# Mutating a nanobody against the toxin ParE4

The target was ParE4, a toxin from the bacterium Brevundimonas. Its binding site was mostly helical, with hydrophobic and aromatic side chains lying among charged ones.

Target sequence: MTRLRLSEDAEADLRLIFWQGLEMFGARQTETYISGLEDQLQQLLLFPDTGRLHTDIQPPVRVQPYGAHVIIYEHIDDIVAVLRIRSAREDWTASPLGSDWP

The binder was a 120-residue nanobody, which began as: QVQLQESGGGLVQAGGSLRLSCAASGSIVASYSVGWYRQAPGKQRELVAHSMRVGVTAYADSVKGRFTISRDNAKNTVYLQMNSLKPEDTAVYYCNANRYTSDGKHENYWGQGTQVTVSS

Predicted complex (target, then binder):
């Protein structure tokens, strides 16, 4: 059984998306967007290898787009581990896990 | 059809605590985004706390560190623990559960509200 894990950074990313959405678009659009993002996470539990594997990044990560964001995750054994949920407009390929990753 | 029923409101002194409960019909708590809103007389209803289906929580700045949303899927119940209460927390508190169906329709349910009054 595949399980979903969100890193602390991914949780913070979701909180930021939620609050920015509330400020910019209001509650209805934000809830729609977050619900769709959560549905995409459920799809990754069913089909964990859907996201494109980026082996040019160490350690390798999978990337799944959703709307204005990308879900950056690993699939290891029975775990889908979401590492970050970054803006698609950022240059996440240069620093996919953030500024502190060695 | 989802029905939500709040309980646990009442009169409390400033600095005190209350725990609000929101009982839901059916096994909906795990399948829905849930939240607590409040409305003081003459003011707009405002978000207090929100819990995403994946378990990530978010809070209004005015309640951060004092309020905690949680859910108990076994009891199909959502809670709001309110600590260090202030007179400005006085309001009717509403429970919300919502989701989008696979065809894109918004299921959005509200309870009837429970009064919280904080006296100094």
């Amino acid at each position: 059984m595949t399980r979903l894990r969100l890193s602390e950074d991914a949780e913070a990313d979701l909180r930021l998306i939620f609050w920015q959405g509330l400020e910019m678009f209001g509650a209805r659009q934000t809830e729609t967007y977050i619900s769709g993002l959560e549905d995409q996470l459920q799809q990754l539990l069913l089909f964990p290898d859907t996201g494109r594997l980026h082996t040019d990044i160490q350690p390798p990560v999978r990337v799944q787009p959703y709307g204005a964001h990308v879900i950056i995750y690993e699939h290891i054994d029975d775990i889908v581990a979401v590492l970050r949920i970054r803006s698609a407009r950022e240059d996440w390929t240069a620093s996919p896990l953030g500024s502190d990753w060695p | 059809q989802v029905q939500l029923q709040e309980s646990g409101g009442g009169l409390v002194q400033a600095g005190g605590s209350l725990r609000l409960s929101c009982a839901a019909s059916g096994s909906i708590v795990a399948s829905y985004s849930v939240g607590w809103y409040r409305q003081a007389p003459g003011k707009q209803r405002e978000l207090v706390a929100h819990s995403m289906r994946v378990g990530v929580t978010a809070y209004a700045d005015s309640v951060k560190g004092r309020f905690t949303i949680s859910r108990d899927n076994a009891k199909n119940t959502v809670y709001l623990q309110m600590n260090s209460l202030k007179p400005e927390d006085t309001a009717v508190y509403y429970c919300n559960a919502n989701r989008y169906t696979s065809d894109g329709k918004h299921e959005n349910y509200w309870g009837q509200g429970t009064q919280v009054t904080v006296s100094s």

Both the structures and the binding outcomes described here were computed, not measured. Numbering runs sequentially along each chain rather than following an antibody scheme.

At the start, the nanobody's CDR2 region supplied most of the interface. Its H50, M52, V56 and A58 covered a target patch including L14, F18, W19 and I34, while its R53 and V54 met the target's E38. In CDR3, Y100 reached the target's R28 and T32. Each variant was made from the best design so far, called the baseline, and all mutations were in the binder.

1. The variant carrying S33L+M52F underperformed the baseline in predicted binding. In CDR1, S33 had only grazed the target's E38, whereas leucine rested against E31 and I34. Phenylalanine at 52 kept methionine's contacts with the target's L14, F18 and I34 and added E38. The extra packing did not explain the decline, and this pair alone could not show which mutation was responsible.

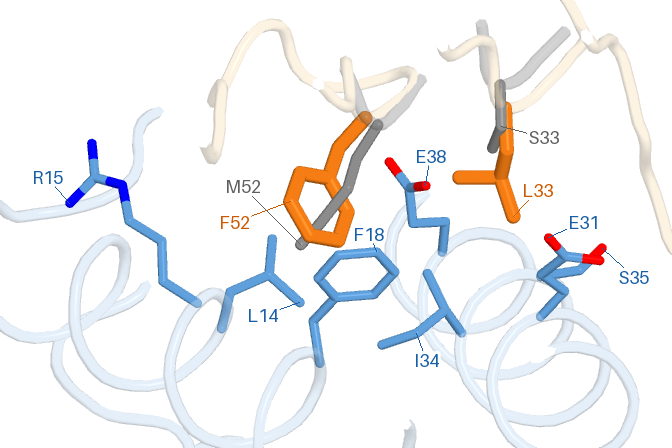
S33L+M52F, with old side chains in gray, new ones in orange, and target residues including L14, F18, E31 and I34 in blue. Dashes in these pictures mark polar contacts in a single prediction; the text counts only contacts that most of the models share.

2. Predicted affinity after V54P was sharply reduced. V54 had packed against the target's E38 and hydrogen-bonded to it through the backbone, but the variant could not be placed reliably on the target. Proline lacks a backbone NH and restricts loop shape, either of which could have disrupted that arrangement.

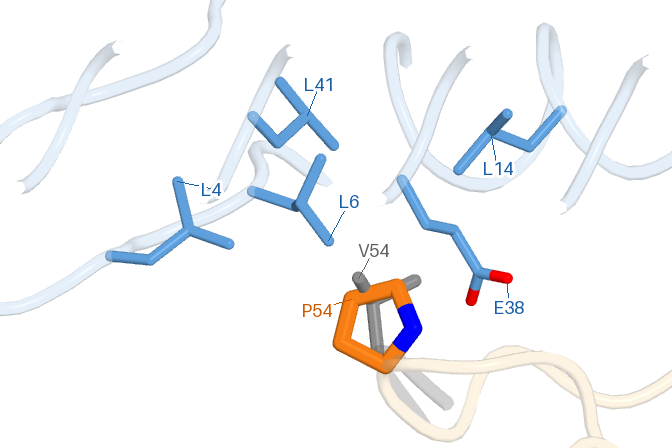
V54P laid onto the earlier design's pose, near the target's L4, L6, E38 and L41.

3. Relative to the baseline, V54H+A58F made the nanobody a far poorer predicted binder. V54 had sat against the target's E38, and A58 against F18 and W19. Both replacements introduced bulky rings, so crowding was plausible, but there was no trustworthy bound structure in which to check.

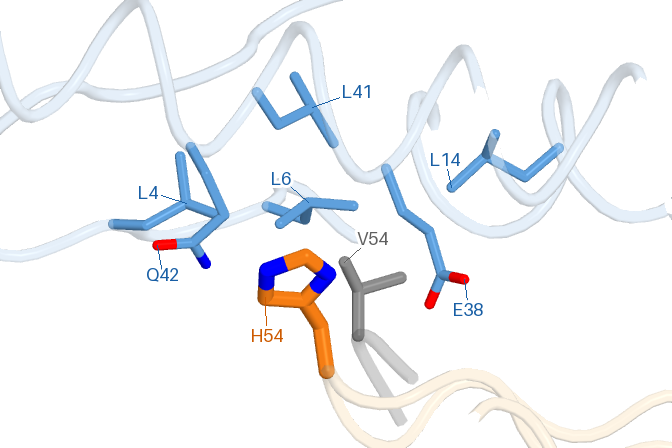
V54H among the target's L4, L6, L14, E38, L41 and Q42.

4. With H50M+T57Y, the nanobody fell short of the baseline in modelled binding. Methionine at 50 lay against the target's F18, as histidine had. Position 57 went from brushing the target's R15 to forming a backbone hydrogen bond with it, and the binder's S33 and Y100 gained hydrogen bonds too. These contacts left the loss unexplained.

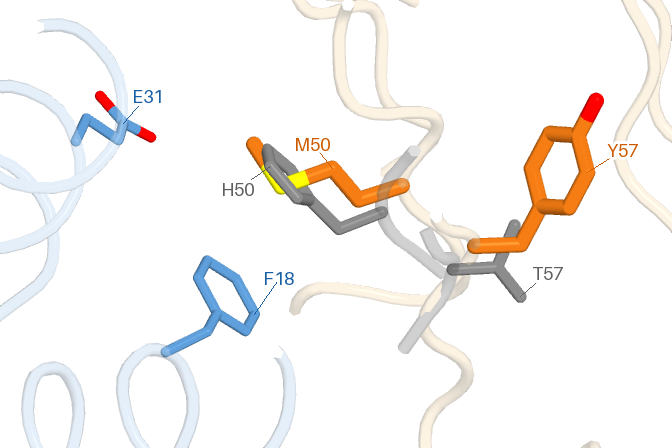
H50M+T57Y with the target's F18 and E31.

5. Computed affinity dropped after M52F+A58V. Phenylalanine again added the target's E38 to its neighbours, and valine reached R15 as well as F18 and W19. Elsewhere, the binder's S33 and N98 gained hydrogen bonds, but V54 lost its packing against the target's E38, and Y100 its hydrogen bond to T32. The added bulk may have shifted how the nanobody sat.

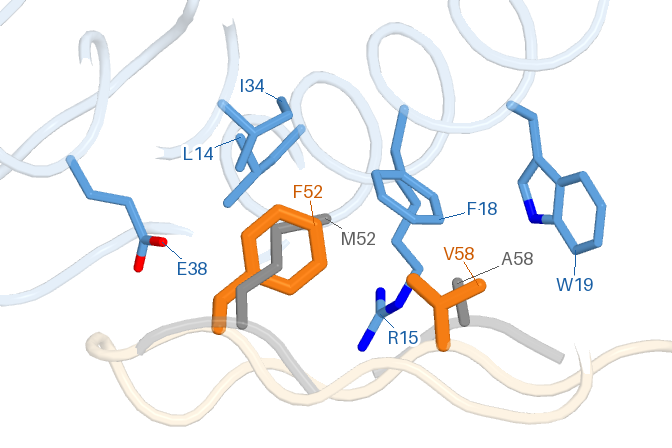
M52F+A58V beside the target's L14, R15, F18, W19, I34 and E38.

6. V56N left the nanobody a much weaker predicted binder than the baseline. This CDR2 valine had nestled against the target's E11, L14 and R15, and with asparagine no convincing complex emerged. Charged residues such as glutamate and arginine have hydrocarbon stems, so together with leucine they probably offered a surface better suited to valine than to a polar amide.

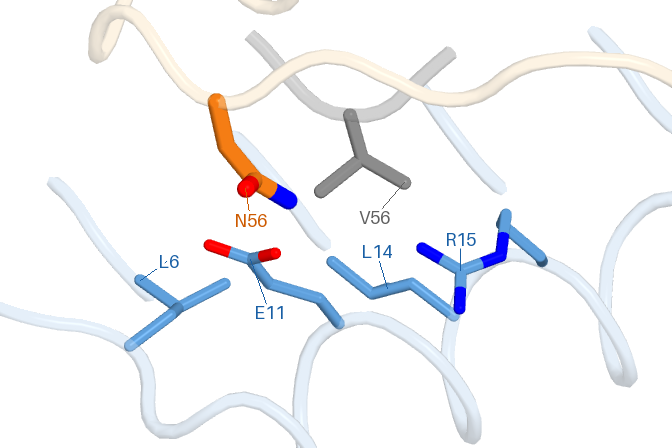
V56N next to the target's L6, E11, L14 and R15.

7. The M52K+V56R variant was predicted to bind far less well than the baseline, and its position on the target was uncertain. Both original side chains had touched the target's L14. Lysine would bring a charge into the hydrophobic patch, and arginine would sit near the target's similarly charged R15. Either could have been costly.

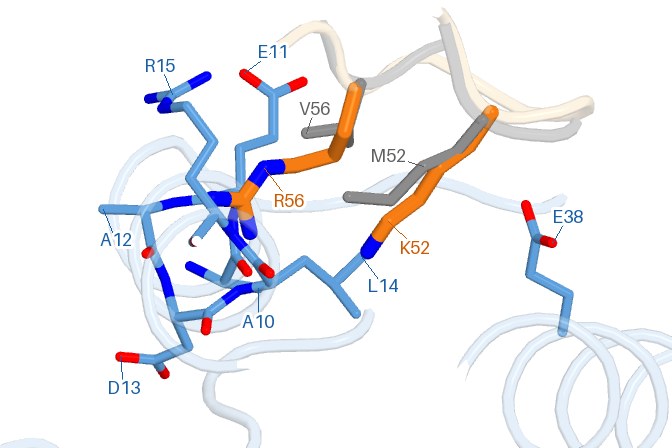
M52K+V56R laid onto the earlier design's pose, with target residues including E11, L14, R15 and E38.

8. Predicted affinity improved after M52F alone, making this the new baseline. The ring kept the target's L14, F18 and I34 as partners and reached E38, probably filling the patch more fully than methionine. The binder's V54 gained the target's L4, its A58 traded F18 and W19 for R15, and its Y37 lost a hydrogen bond to E31. In hindsight, S33L and A58V had each been harmful alongside F52.

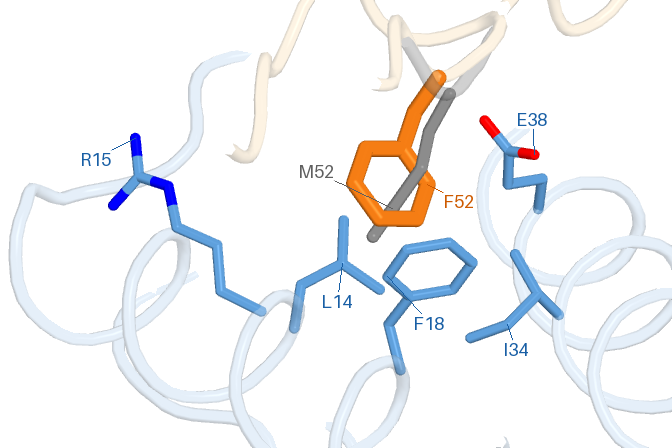
M52F with the target's L14, R15, F18, I34 and E38.

9. Compared with that new baseline, F52E gave a far poorer predicted binder, with no dependable bound arrangement. Phenylalanine had lain against the target's L14, F18, I34 and E38. Glutamate would remove the ring's packing and put a negative charge beside the acidic E38, a likely mismatch on both counts.

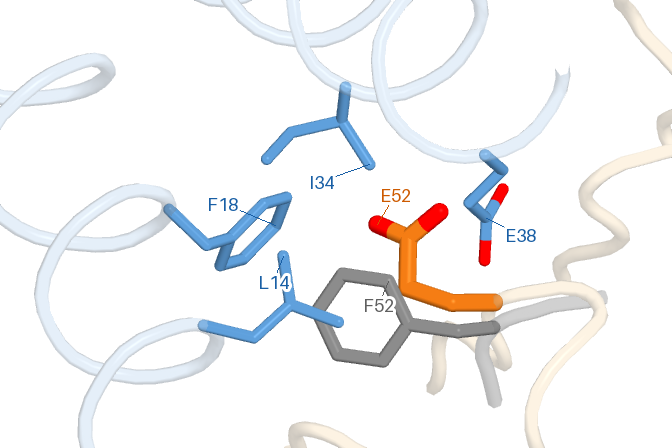
F52E near the target's L14, F18, I34 and E38.

10. The nanobody carrying F52G+V54I trailed the baseline badly in computed binding and could not be positioned with confidence. Glycine removed the side chain covering the target's hydrophobic patch, while isoleucine only modestly enlarged the one touching L4 and E38. Losing the ring seemed the likelier cause, although neither mutation was tested alone.

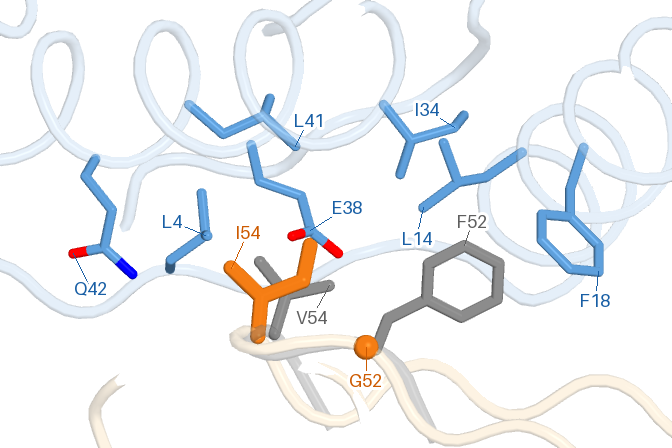
F52G+V54I with target residues including L4, L14, F18, I34 and E38.

11. Modelled affinity rose after V54I+Y59E, and both mutations joined the baseline. Isoleucine preserved valine's contacts with the target's L4 and E38, including the backbone hydrogen bond, and extended to L6. Position 59 only skimmed the target's W19 before and after. The binder's A58 regained W19, while its V56 lost R15. Better packing against the target's strand leucines was a plausible reason, but Y59E may also have contributed.

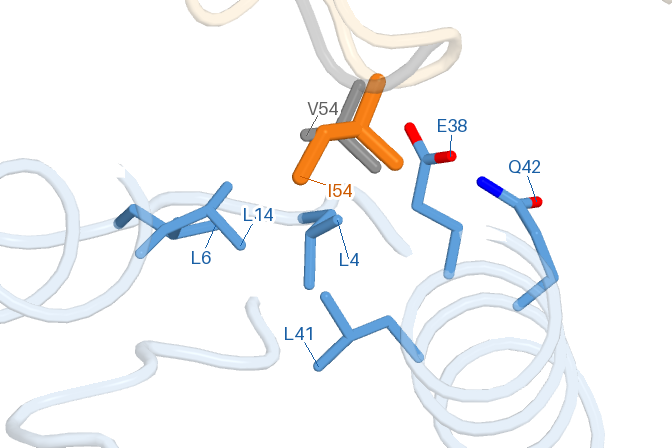
V54I beside the target's L4, L6, L14, E38, L41 and Q42.

12. Relative to the baseline, R53W made the nanobody a much poorer predicted binder. Arginine had formed salt bridges with the target's E38 and D39 and a hydrogen bond to the backbone of S35. Tryptophan lost these, though it kept packing and a backbone bond with E38 and reached Q42. The binder's I54 also lost its hold on E38. Aromatic bulk was apparently no substitute for a positive charge at this acidic spot.

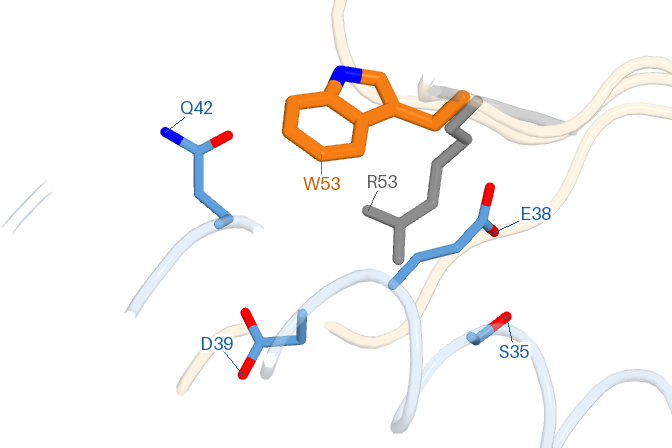
R53W with the target's S35, E38, D39 and Q42.

13. The T57V+H106K variant roughly matched the baseline in predicted binding and was not kept. Position 57 bonded to the target's R15 through its backbone, which valine could also do. In CDR3, lysine turned a marginal contact with the target's E31 into a salt bridge, while the binder's Y100 lost its hydrogen bond to the backbone of the target's R28. These changes may have cancelled, or each may have mattered little.

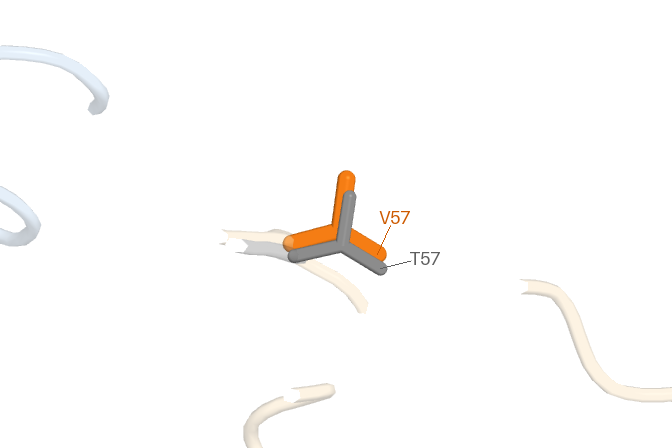
T57V, with no target residue close enough to be drawn.

14. Computed affinity increased after A58S+Y100L, and the pair was carried forward. Serine kept alanine's packing against the target's R15 and W19 and added a hydrogen bond to W19. Leucine still touched the target's T32 but gave up tyrosine's hydrogen bonds and its contact with E31. The binder's V56 also regained R15. A hydrogen bond gained with little added bulk could explain the improvement, but the mutations were not separated.

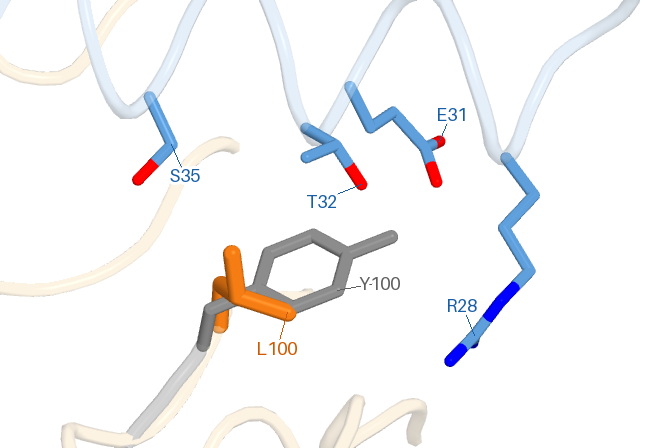
Y100L near the target's R28, E31, T32 and S35.

15. R53G+S58T produced a weaker predicted binder than the baseline. Glycine retained only the backbone hydrogen bond to the target's E38. Threonine kept serine's contacts and added the target's F18, while the binder's L100 came away from T32. Losing arginine's salt bridges was a likely cause, as with R53W, though threonine's extra methyl group could have played a part.

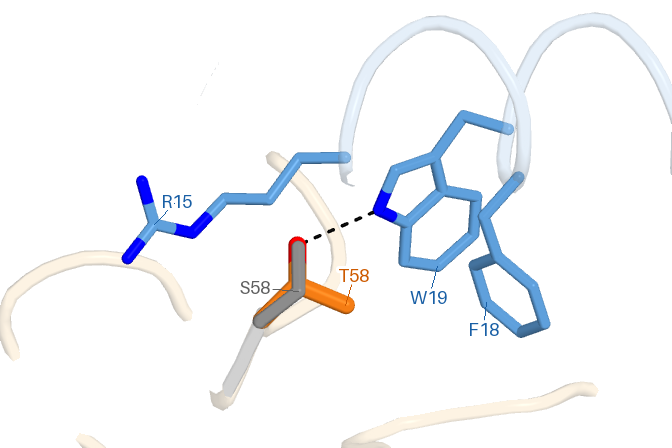
S58T beside the target's R15, F18 and W19.

16. With S33K+S58W, the nanobody fell far below the baseline in modelled binding. Where serine had made little contact, lysine packed against the target's E31 and hydrogen-bonded to S35. Tryptophan reached the target's F18 but lost the hydrogen bond to W19, and the binder's framework residues L47 and A60 lost W19 as well. The large ring may have wedged the surfaces apart, although S33K could share the blame.

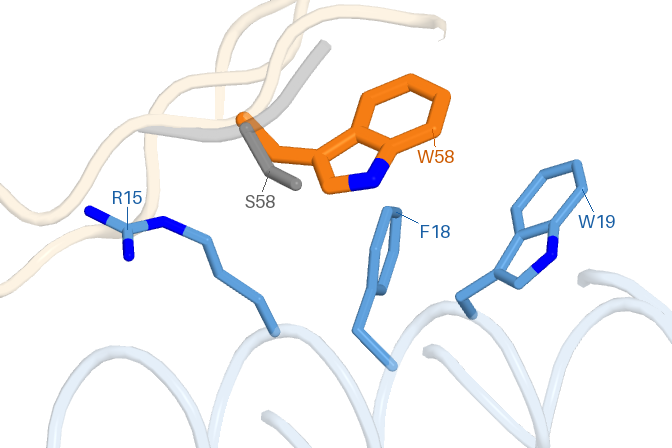
S58W with the target's R15, F18 and W19.

The best design overall was variant 14, which carried M52F+V54I+A58S+Y59E+Y100L. It was predicted to bind far better than the starting nanobody, and its interface was modelled with confidence.

Final sequence: QVQLQESGGGLVQAGGSLRLSCAASGSIVASYSVGWYRQAPGKQRELVAHSFRIGVTSEADSVKGRFTISRDNAKNTVYLQMNSLKPEDTAVYYCNANRLTSDGKHENYWGQGTQVTVSS

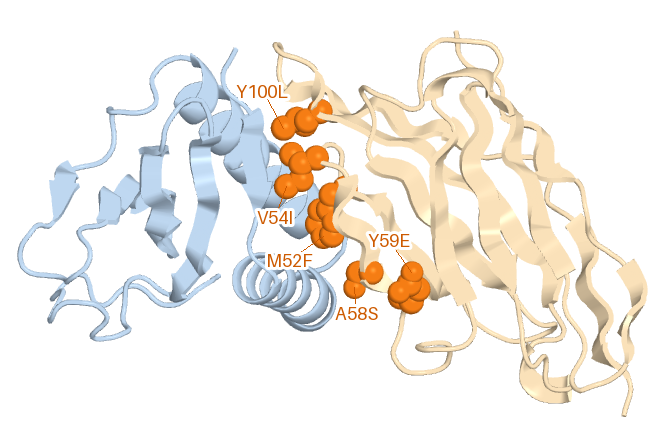
The whole final complex, with the target in pale blue, the binder in pale orange, and side chains that differ from the start as orange spheres.

Against ParE4, the predictions favored an interface carried by CDR2. The clearest preferences were phenylalanine at 52 against the target's L14, F18 and I34, arginine at 53 for the acidic E38 and D39, and hydrophobic valine at 56 against E11, L14 and R15. With support only from paired mutations, they also favored isoleucine at 54, reaching the target's L6 while keeping a backbone bond to E38, and a small serine at 58, hydrogen-bonded to W19. Leucine sufficed at 100.

The predictions argued against a charge or glycine at 52, replacing the arginine at 53, proline at 54, and polar side chains at 56. Every variant with something larger than serine at 33 or 58 also lost ground, even when it added contacts, so small residues were the safer choice there.